# Designing an antibody Fv against a DUF5678 domain-containing protein

The target is a DUF5678 domain-containing protein from Candidatus Bathyarchaeota, or possibly one domain of it: MYVIITLHRESEIMDDSQILEILKRVEKDSRWLSENYEEIQSKYEGKIIAIKDSQIICEGNTMDEVLNKLEKKGENISFLLIESIPPKDVSFIL

The starting Fv, numbered sequentially along each chain: VH: QVQLVQSGAEVKKPGSSVKVSCKASGYTLTPQDIHWVRQAPGQGLEWMGWISINSGKTQYNEKFKGRVTITADKSTSTAYMELSSLRSEDTAVYYCAREENSALYWGQGTTVTVSS VL: DIQMTQSPSSLSASVGDRVTITCKASQNVYSALAWYQQKPGKAPKSLISSASRLVSGVPSRFSGSGSGTDFTLTISSLQPEDFATYFCQQYYGTPDTFGQGTKVEIK

Predicted starting complex, target first:
Amino acid sequence: MYVIITLHRESEIMDDSQILEILKRVEKDSRWLSENYEEIQSKYEGKIIAIKDSQIICEGNTMDEVLNKLEKKGENISFLLIESIPPKDVSFIL
Amino acid sequence: QVQLVQSGAEVKKPGSSVKVSCKASGYTLTPQDIHWVRQAPGQGLEWMGWISINSGKTQYNEKFKGRVTITADKSTSTAYMELSSLRSEDTAVYYCAREENSALYWGQGTTVTVSS
Amino acid sequence: DIQMTQSPSSLSASVGDRVTITCKASQNVYSALAWYQQKPGKAPKSLISSASRLVSGVPSRFSGSGSGTDFTLTISSLQPEDFATYFCQQYYGTPDTFGQGTKVEIK
Repeated sequence: MYVIITLHRESEIMDDSQILEILKRVEKDSRWLSENYEEIQSKYEGKIIAIKDSQIICEGNTMDEVLNKLEKKGENISFLLIESIPPKDVSFIL
Repeated sequence: QVQLVQSGAEVKKPGSSVKVSCKASGYTLTPQDIHWVRQAPGQGLEWMGWISINSGKTQYNEKFKGRVTITADKSTSTAYMELSSLRSEDTAVYYCAREENSALYWGQGTTVTVSS
Repeated sequence: DIQMTQSPSSLSASVGDRVTITCKASQNVYSALAWYQQKPGKAPKSLISSASRLVSGVPSRFSGSGSGTDFTLTISSLQPEDFATYFCQQYYGTPDTFGQGTKVEIK
């Protein structure tokens, strides 16, 4: 199990309770994504989406586009689930 | 698919205000973000601002700061744009547009004519 | 503000012609660029987003290319319904800004 924690530029290492809250939020949003995956993939195949509080708050065609939109909206990306949604009919070439 | 329906055309006197509505209908998994863009006769498109219907967050073009107010009513999925202290150069078609897949989907437009 | 400059301002073309319209940004907008078609008395219609992604339902004769500051909209074989004014839009910076438009007319 890997935990990725983004530190603020001016911040020190977060304490254990802050880390736990981040993990709880990520787990909740990841579960929401799994529960709704068929509908989400149907609408957002080949897209990148940002999820907050069991809602898709932003989508875009590239990571850079999504990050820019989130910044313009004043969102703190450190605590968001950002996912790349695969195309439904992608053939893999080995 | 979400559709946008705007309020009807308006004729206003200089110095007055106008409030244009934009009702969004249909389902989406994202919060609806509504942009406001105007087009004066024979002119290009000019971005005025943006609102999230769900959160009420706004962003304005500084050109219109102090004269434009963008609001929303989440219960009716309706955004509003109010422009105050109207001048003849504010005569334009005012569009609302919803962003989806990095593209804008436009309402039918609302003609605002400012004349004495 | 990021200035968007389109070339040409207008052009005359015949059905079947290949049409190319350019758009230059005053600073890097990466791929945050869209193209719109507008007919007289109508709202703009989206053609391209993210510089090159064709909007669903738009005919494949439309294509977009470029990144950074230089962008191109191409119509590979002009059709009668394509006579319109075309606008580019950057959505990288705030405010969003549009090009002044390119009018495509019947020759």

All structures and binding outcomes here come from computation, not measurement.

1. Q: What's the predicted binding outcome of light-chain R53G? A: No meaningful shift. This CDR-L2 arginine hydrogen-bonds to target N61 but also sits near the positive charge of target K47. Glycine makes no lasting contact, so losing an attraction may be offset by losing a repulsion. The starting design remains the template, the best design so far.

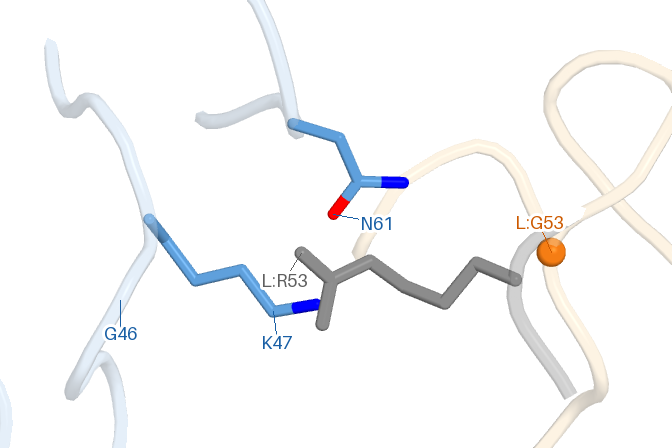
Light-chain R53G near target G46, K47 and N61, with the old side chain in gray, the new residue in orange and the target's residues in blue. The close-ups each come from a single predicted structure, whose polar contacts are dashed; only those that persist from model to model count as bonds in the text.

2. Q: If light-chain S50G were the only difference from the template, would predicted binding remain the same? A: No, it would decrease. The CDR-L2 serine hydrogen-bonds to target N61 and E65. The mutant cannot be placed reliably on the target, which suggests that the hydroxyl helps seat this loop. The serine stays.

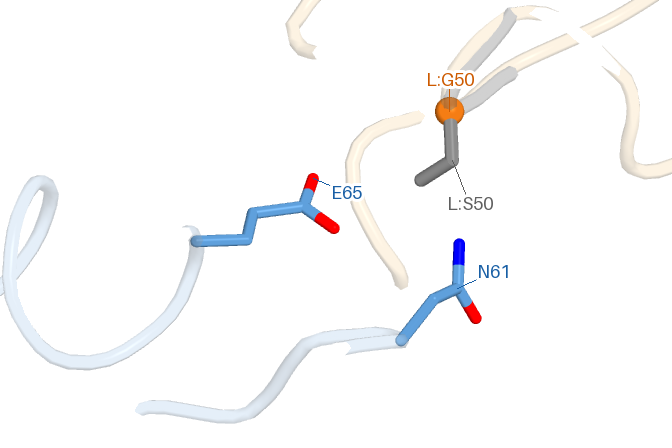
Light-chain S50G overlaid on the template's pose, beside target N61 and E65.

3. Q: Does heavy-chain D33G compromise predicted binding relative to the template? A: Yes, it does. The CDR-H1 aspartate forms a salt bridge with target K73, which glycine cannot replace. The mutant's position is uncertain, but the missing negative charge is a likely cause. The template is unchanged.

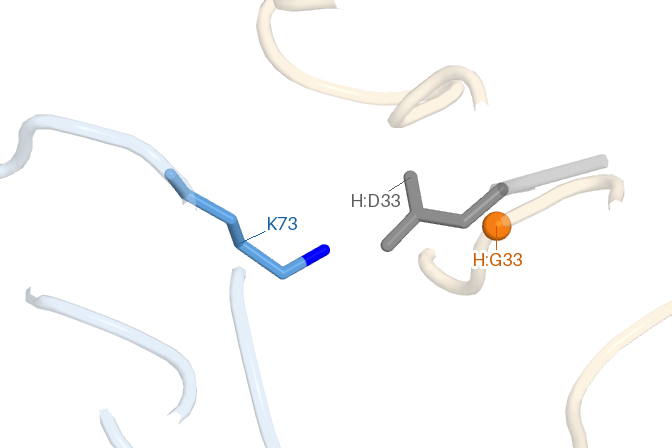
Heavy-chain D33G overlaid on the template's pose, beside target K73.

4. Q: Would heavy-chain L29P+S102L tighten or loosen the modelled grip on the target? A: Loosen it. In the template, heavy-chain L29 in CDR-H1 rests against target E39 and I40, while heavy-chain S102 in CDR-H3 hydrogen-bonds to target E65 and K69. No dependable binding mode emerges for the mutant. Proline restricts the backbone and leucine puts a greasy group among charges, so either could be responsible. Neither is kept.

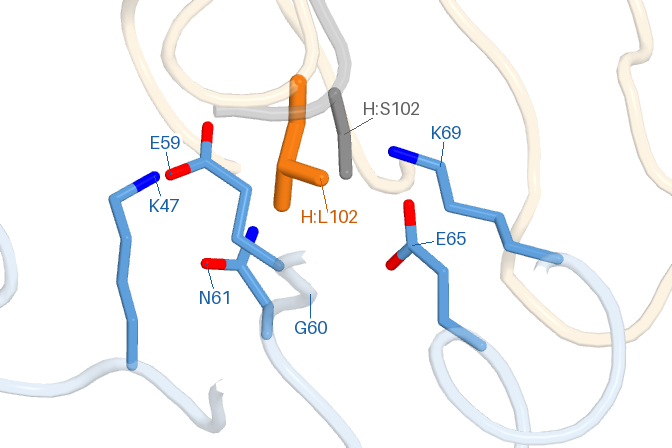
Heavy-chain S102L with target K47, E59, G60, N61, E65 and K69.

5. Q: Suppose someone swapped in heavy-chain N101F. Would that be an upgrade for predicted binding? A: Yes, an upgrade. The CDR-H3 asparagine lies against target K47, with its backbone hydrogen-bonded to target E59. Phenylalanine instead meets target K43 and Y44, whose carbon chain and ring plausibly suit an aromatic partner. Heavy-chain L29 also gains a backbone hydrogen bond with target I56, although some contacts elsewhere disappear, including heavy-chain S102's bond to target E65. This mutant becomes the template.

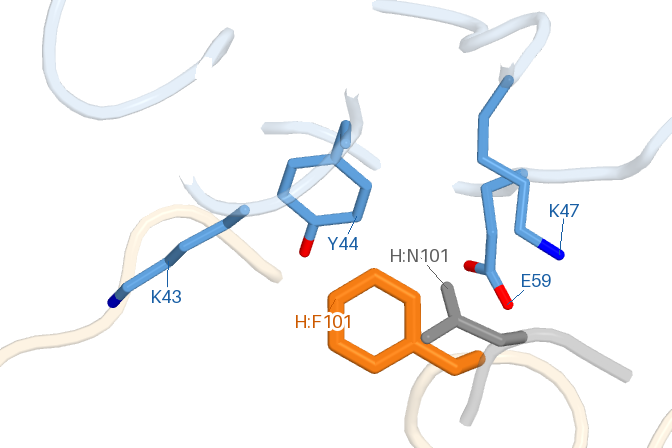
Heavy-chain N101F with target K43, Y44, K47 and E59.

6. Q: What's the computed binding outcome of heavy-chain L29F+F101N? A: Little change. At heavy-chain 29, phenylalanine keeps leucine's contacts with target W32 and E39, gives up I56, and reaches target N36, I40 and Y44. At heavy-chain 101, the restored asparagine leaves target K43 and Y44 for K47 and E59. Since that undoes a helpful substitution, the new ring in CDR-H1 may be compensating. The template stands.

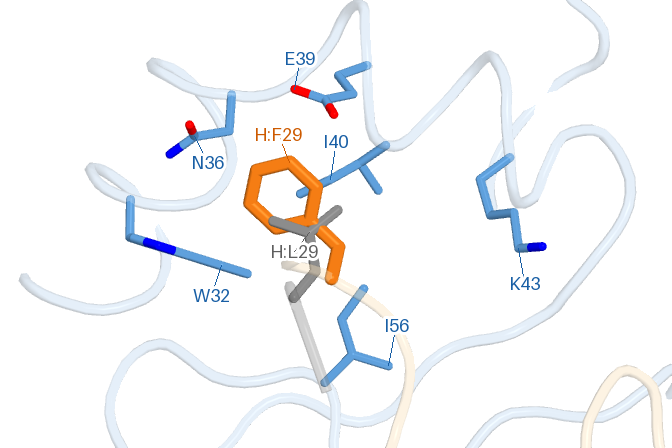
Heavy-chain L29F with target W32, N36, E39, I40, K43 and I56.

7. Q: If light-chain Y92D were the only difference from the template, would predicted binding remain the same? A: Yes, about the same. The CDR-L3 tyrosine leans on target N68, whereas aspartate only grazes target K72. The ring seems dispensable, and an acid placed near a lysine does not necessarily form a salt bridge. The tyrosine is retained.

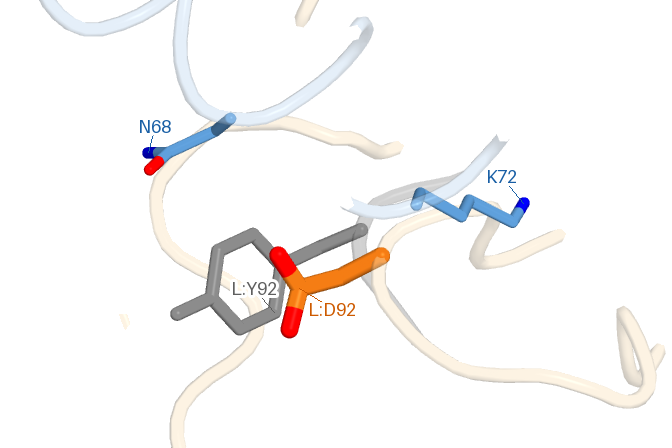
Light-chain Y92D with target N68 and K72.

8. Q: Does heavy-chain F101W + light-chain G93T compromise predicted binding? A: Yes, severely. In the template, the phenylalanine sits against target K43 and Y44, and the CDR-L3 glycine's backbone hydrogen-bonds to target K72. The mutant has no trustworthy placement. Tryptophan may be too bulky, or branched threonine may distort its loop, but the effects cannot be separated. Both are dropped.

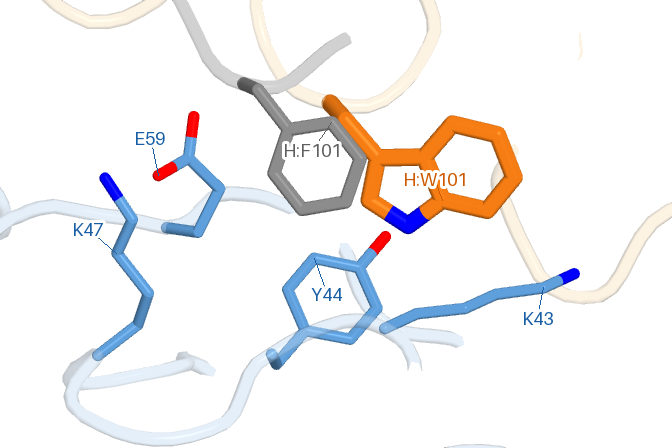
Heavy-chain F101W with target K43, Y44, K47 and E59.

9. Q: Would heavy-chain L29W+S102W tighten or loosen the modelled grip? A: Loosen it greatly. The template's leucine touches target W32, E39 and I56, and its serine hydrogen-bonds to target E59 and K69. How the mutant would dock is unclear. Both mutants with a larger, hydrophobic residue at heavy-chain 102 fare worse, hinting that this site prefers something small and polar, but both also alter heavy-chain 29. The template stays as it is.

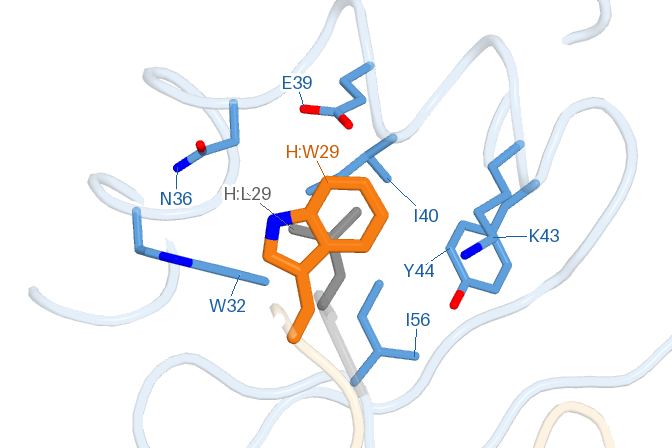
Heavy-chain L29W with target W32, N36, E39, I40, K43, Y44 and I56.

10. Q: Suppose someone swapped in light-chain D96N. Would that be an upgrade for predicted binding? A: No, a large downgrade. This CDR-L3 aspartate forms a salt bridge with target K72, and the mutant finds no convincing fit. Asparagine is nearly the same size but neutral, so the charge itself probably matters. The aspartate stays.

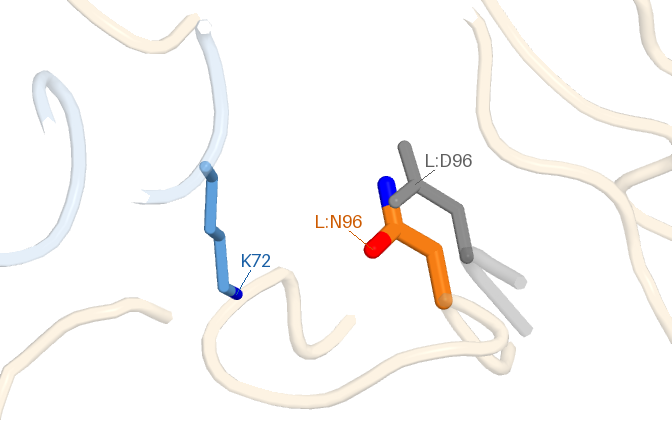
Light-chain D96N with target K72.

11. Q: What's the predicted binding outcome of light-chain Y91N? A: No real shift. Both residues hydrogen-bond to target K72 through the CDR-L3 backbone, which may be why the side chain can change. Elsewhere, heavy-chain Y27 gains a hydrogen bond to target E39, while heavy-chain E99 loses its salt bridge with target K69. The substitution is not carried forward.

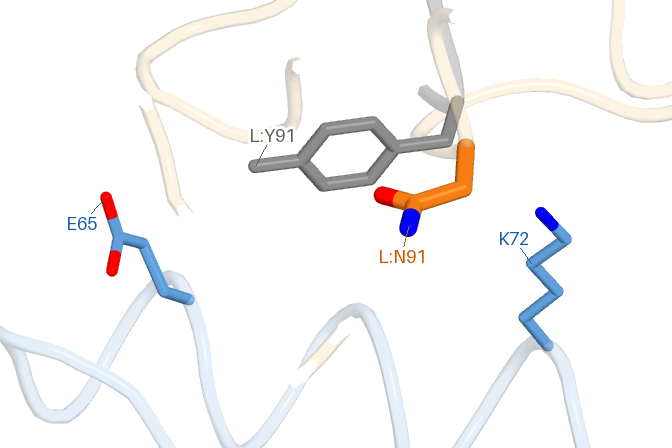
Light-chain Y91N with target E65 and K72.

12. Q: If heavy-chain K57V were the only difference from the template, would computed binding remain the same? A: No, it would increase. The CDR-H2 lysine forms a salt bridge with target E75 and a hydrogen bond to the backbone of target G74. Valine gives these up and merely brushes target K73, so the contacts do not explain the gain. This mutant becomes the template.

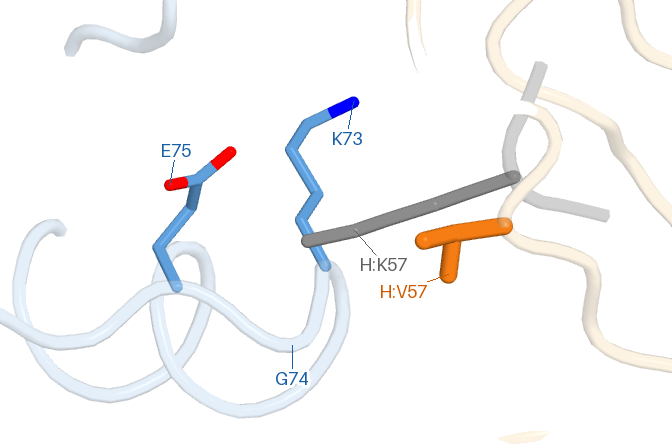
Heavy-chain K57V with target K73, G74 and E75.

13. Q: Does heavy-chain S52D compromise predicted binding relative to the template? A: No, it's an improvement. The CDR-H2 serine has no consistent partner, whereas aspartate forms a salt bridge with target K73, the likely source of the gain. The Fv also shifts: heavy-chain P31 settles against target I56 and C58, heavy-chain V57 closes on target K73, and heavy-chain L29 releases target I56. The substitution joins the template.

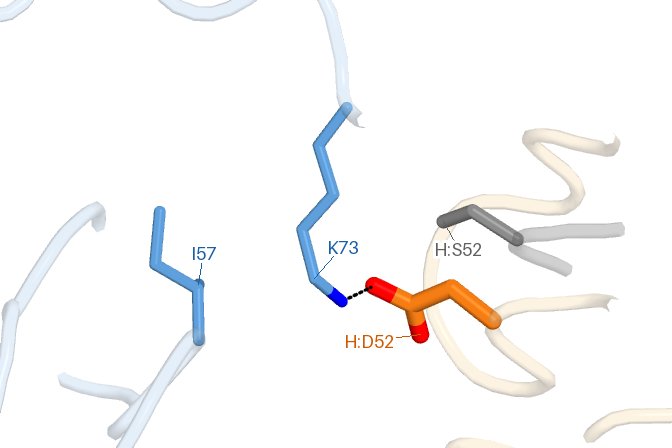
Heavy-chain S52D with target I57 and K73.

14. Q: Would heavy-chain T30G + light-chain G93A tighten or loosen the modelled grip? A: Tighten it. The CDR-H1 threonine's hydrogen bond to target K43 gives way to one between the glycine backbone and target Y44. Neighbouring heavy-chain L29 now nestles against target I40, Y44 and I56, while light-chain 93 only skims target K72 before and after. Glycine may let CDR-H1 fit more closely, though neither substitution is tested alone. Both enter the template.

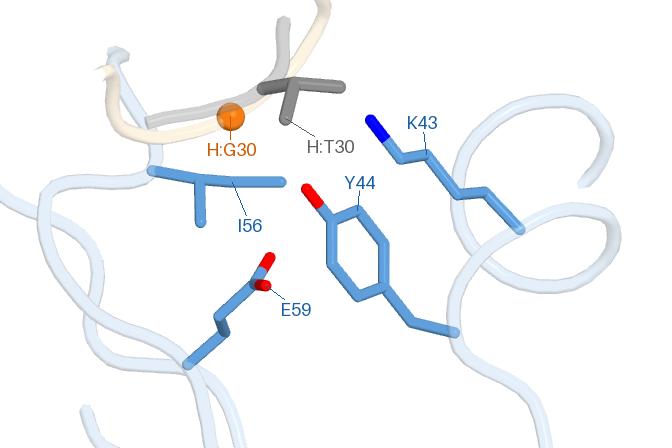
Heavy-chain T30G with target K43, Y44, I56 and E59.

15. Q: Suppose someone swapped in heavy-chain D52E. Would that be an upgrade for predicted binding? A: No, a downgrade. Glutamate keeps the charge, yet the salt bridge with target K73 fades to a glancing contact. Heavy-chain D33 also loses its bridge to target K69, and both it and heavy-chain E99 end up near the negative charge of target E59. The extra methylene appears to upset the geometry of this charged cluster. The aspartate stays.

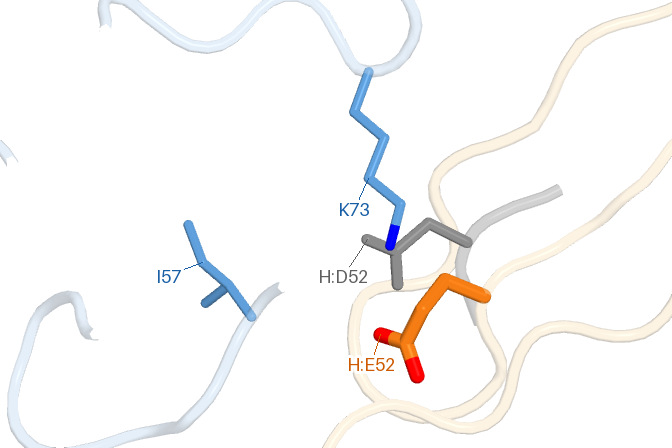
Heavy-chain D52E with target I57 and K73.

The best design is mutant 14, which is predicted to bind far better than the starting Fv. It carries heavy-chain T30G+S52D+K57V+N101F and light-chain G93A.

Its sequence: VH: QVQLVQSGAEVKKPGSSVKVSCKASGYTLGPQDIHWVRQAPGQGLEWMGWIDINSGVTQYNEKFKGRVTITADKSTSTAYMELSSLRSEDTAVYYCAREEFSALYWGQGTTVTVSS VL: DIQMTQSPSSLSASVGDRVTITCKASQNVYSALAWYQQKPGKAPKSLISSASRLVSGVPSRFSGSGSGTDFTLTISSLQPEDFATYFCQQYYATPDTFGQGTKVEIK

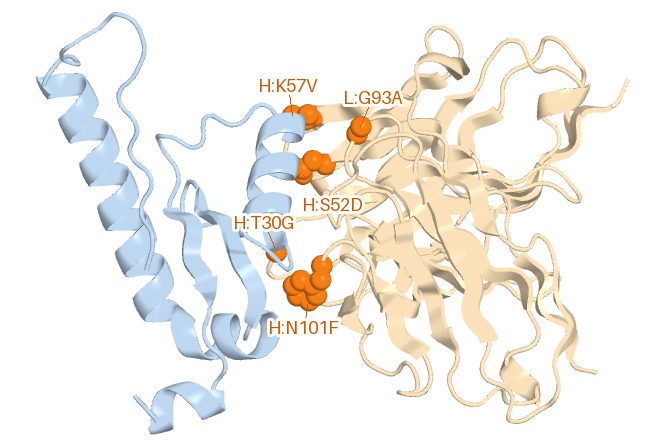
The whole final complex, with the target in pale blue, the binder in pale orange and the side chains that differ from the start as orange spheres.

The predictions favor acids facing the target's lysine-rich helix: light-chain D96 near target K72, and heavy-chain D33, D52 and E99 around target K69 and K73. Charge appears essential at light-chain 96, although its salt bridge is not among the final model's contacts. At heavy-chain 52 the shorter acid is preferred, and at nearby heavy-chain 57 valine does better than lysine.

They also favor hydrophobic cover for target I40, Y44 and I56, supplied by heavy-chain L29, P31 and F101, possibly helped by glycine at heavy-chain 30. Target N61 and E65 appear to suit small hydrogen-bonding partners: serine at light-chain 50 and, less certainly, heavy-chain 102. Light-chain 53, 91 and 92 each tolerate the substitution tried.

The changes to avoid, on these predictions, are removing the charge of heavy-chain D33 or light-chain D96, lengthening heavy-chain D52, and stripping the hydroxyl from light-chain S50. Proline or tryptophan at heavy-chain 29, tryptophan at heavy-chain 101, bulky hydrophobic residues at heavy-chain 102 and threonine at light-chain 93 are also suspect, though each appears only alongside another substitution.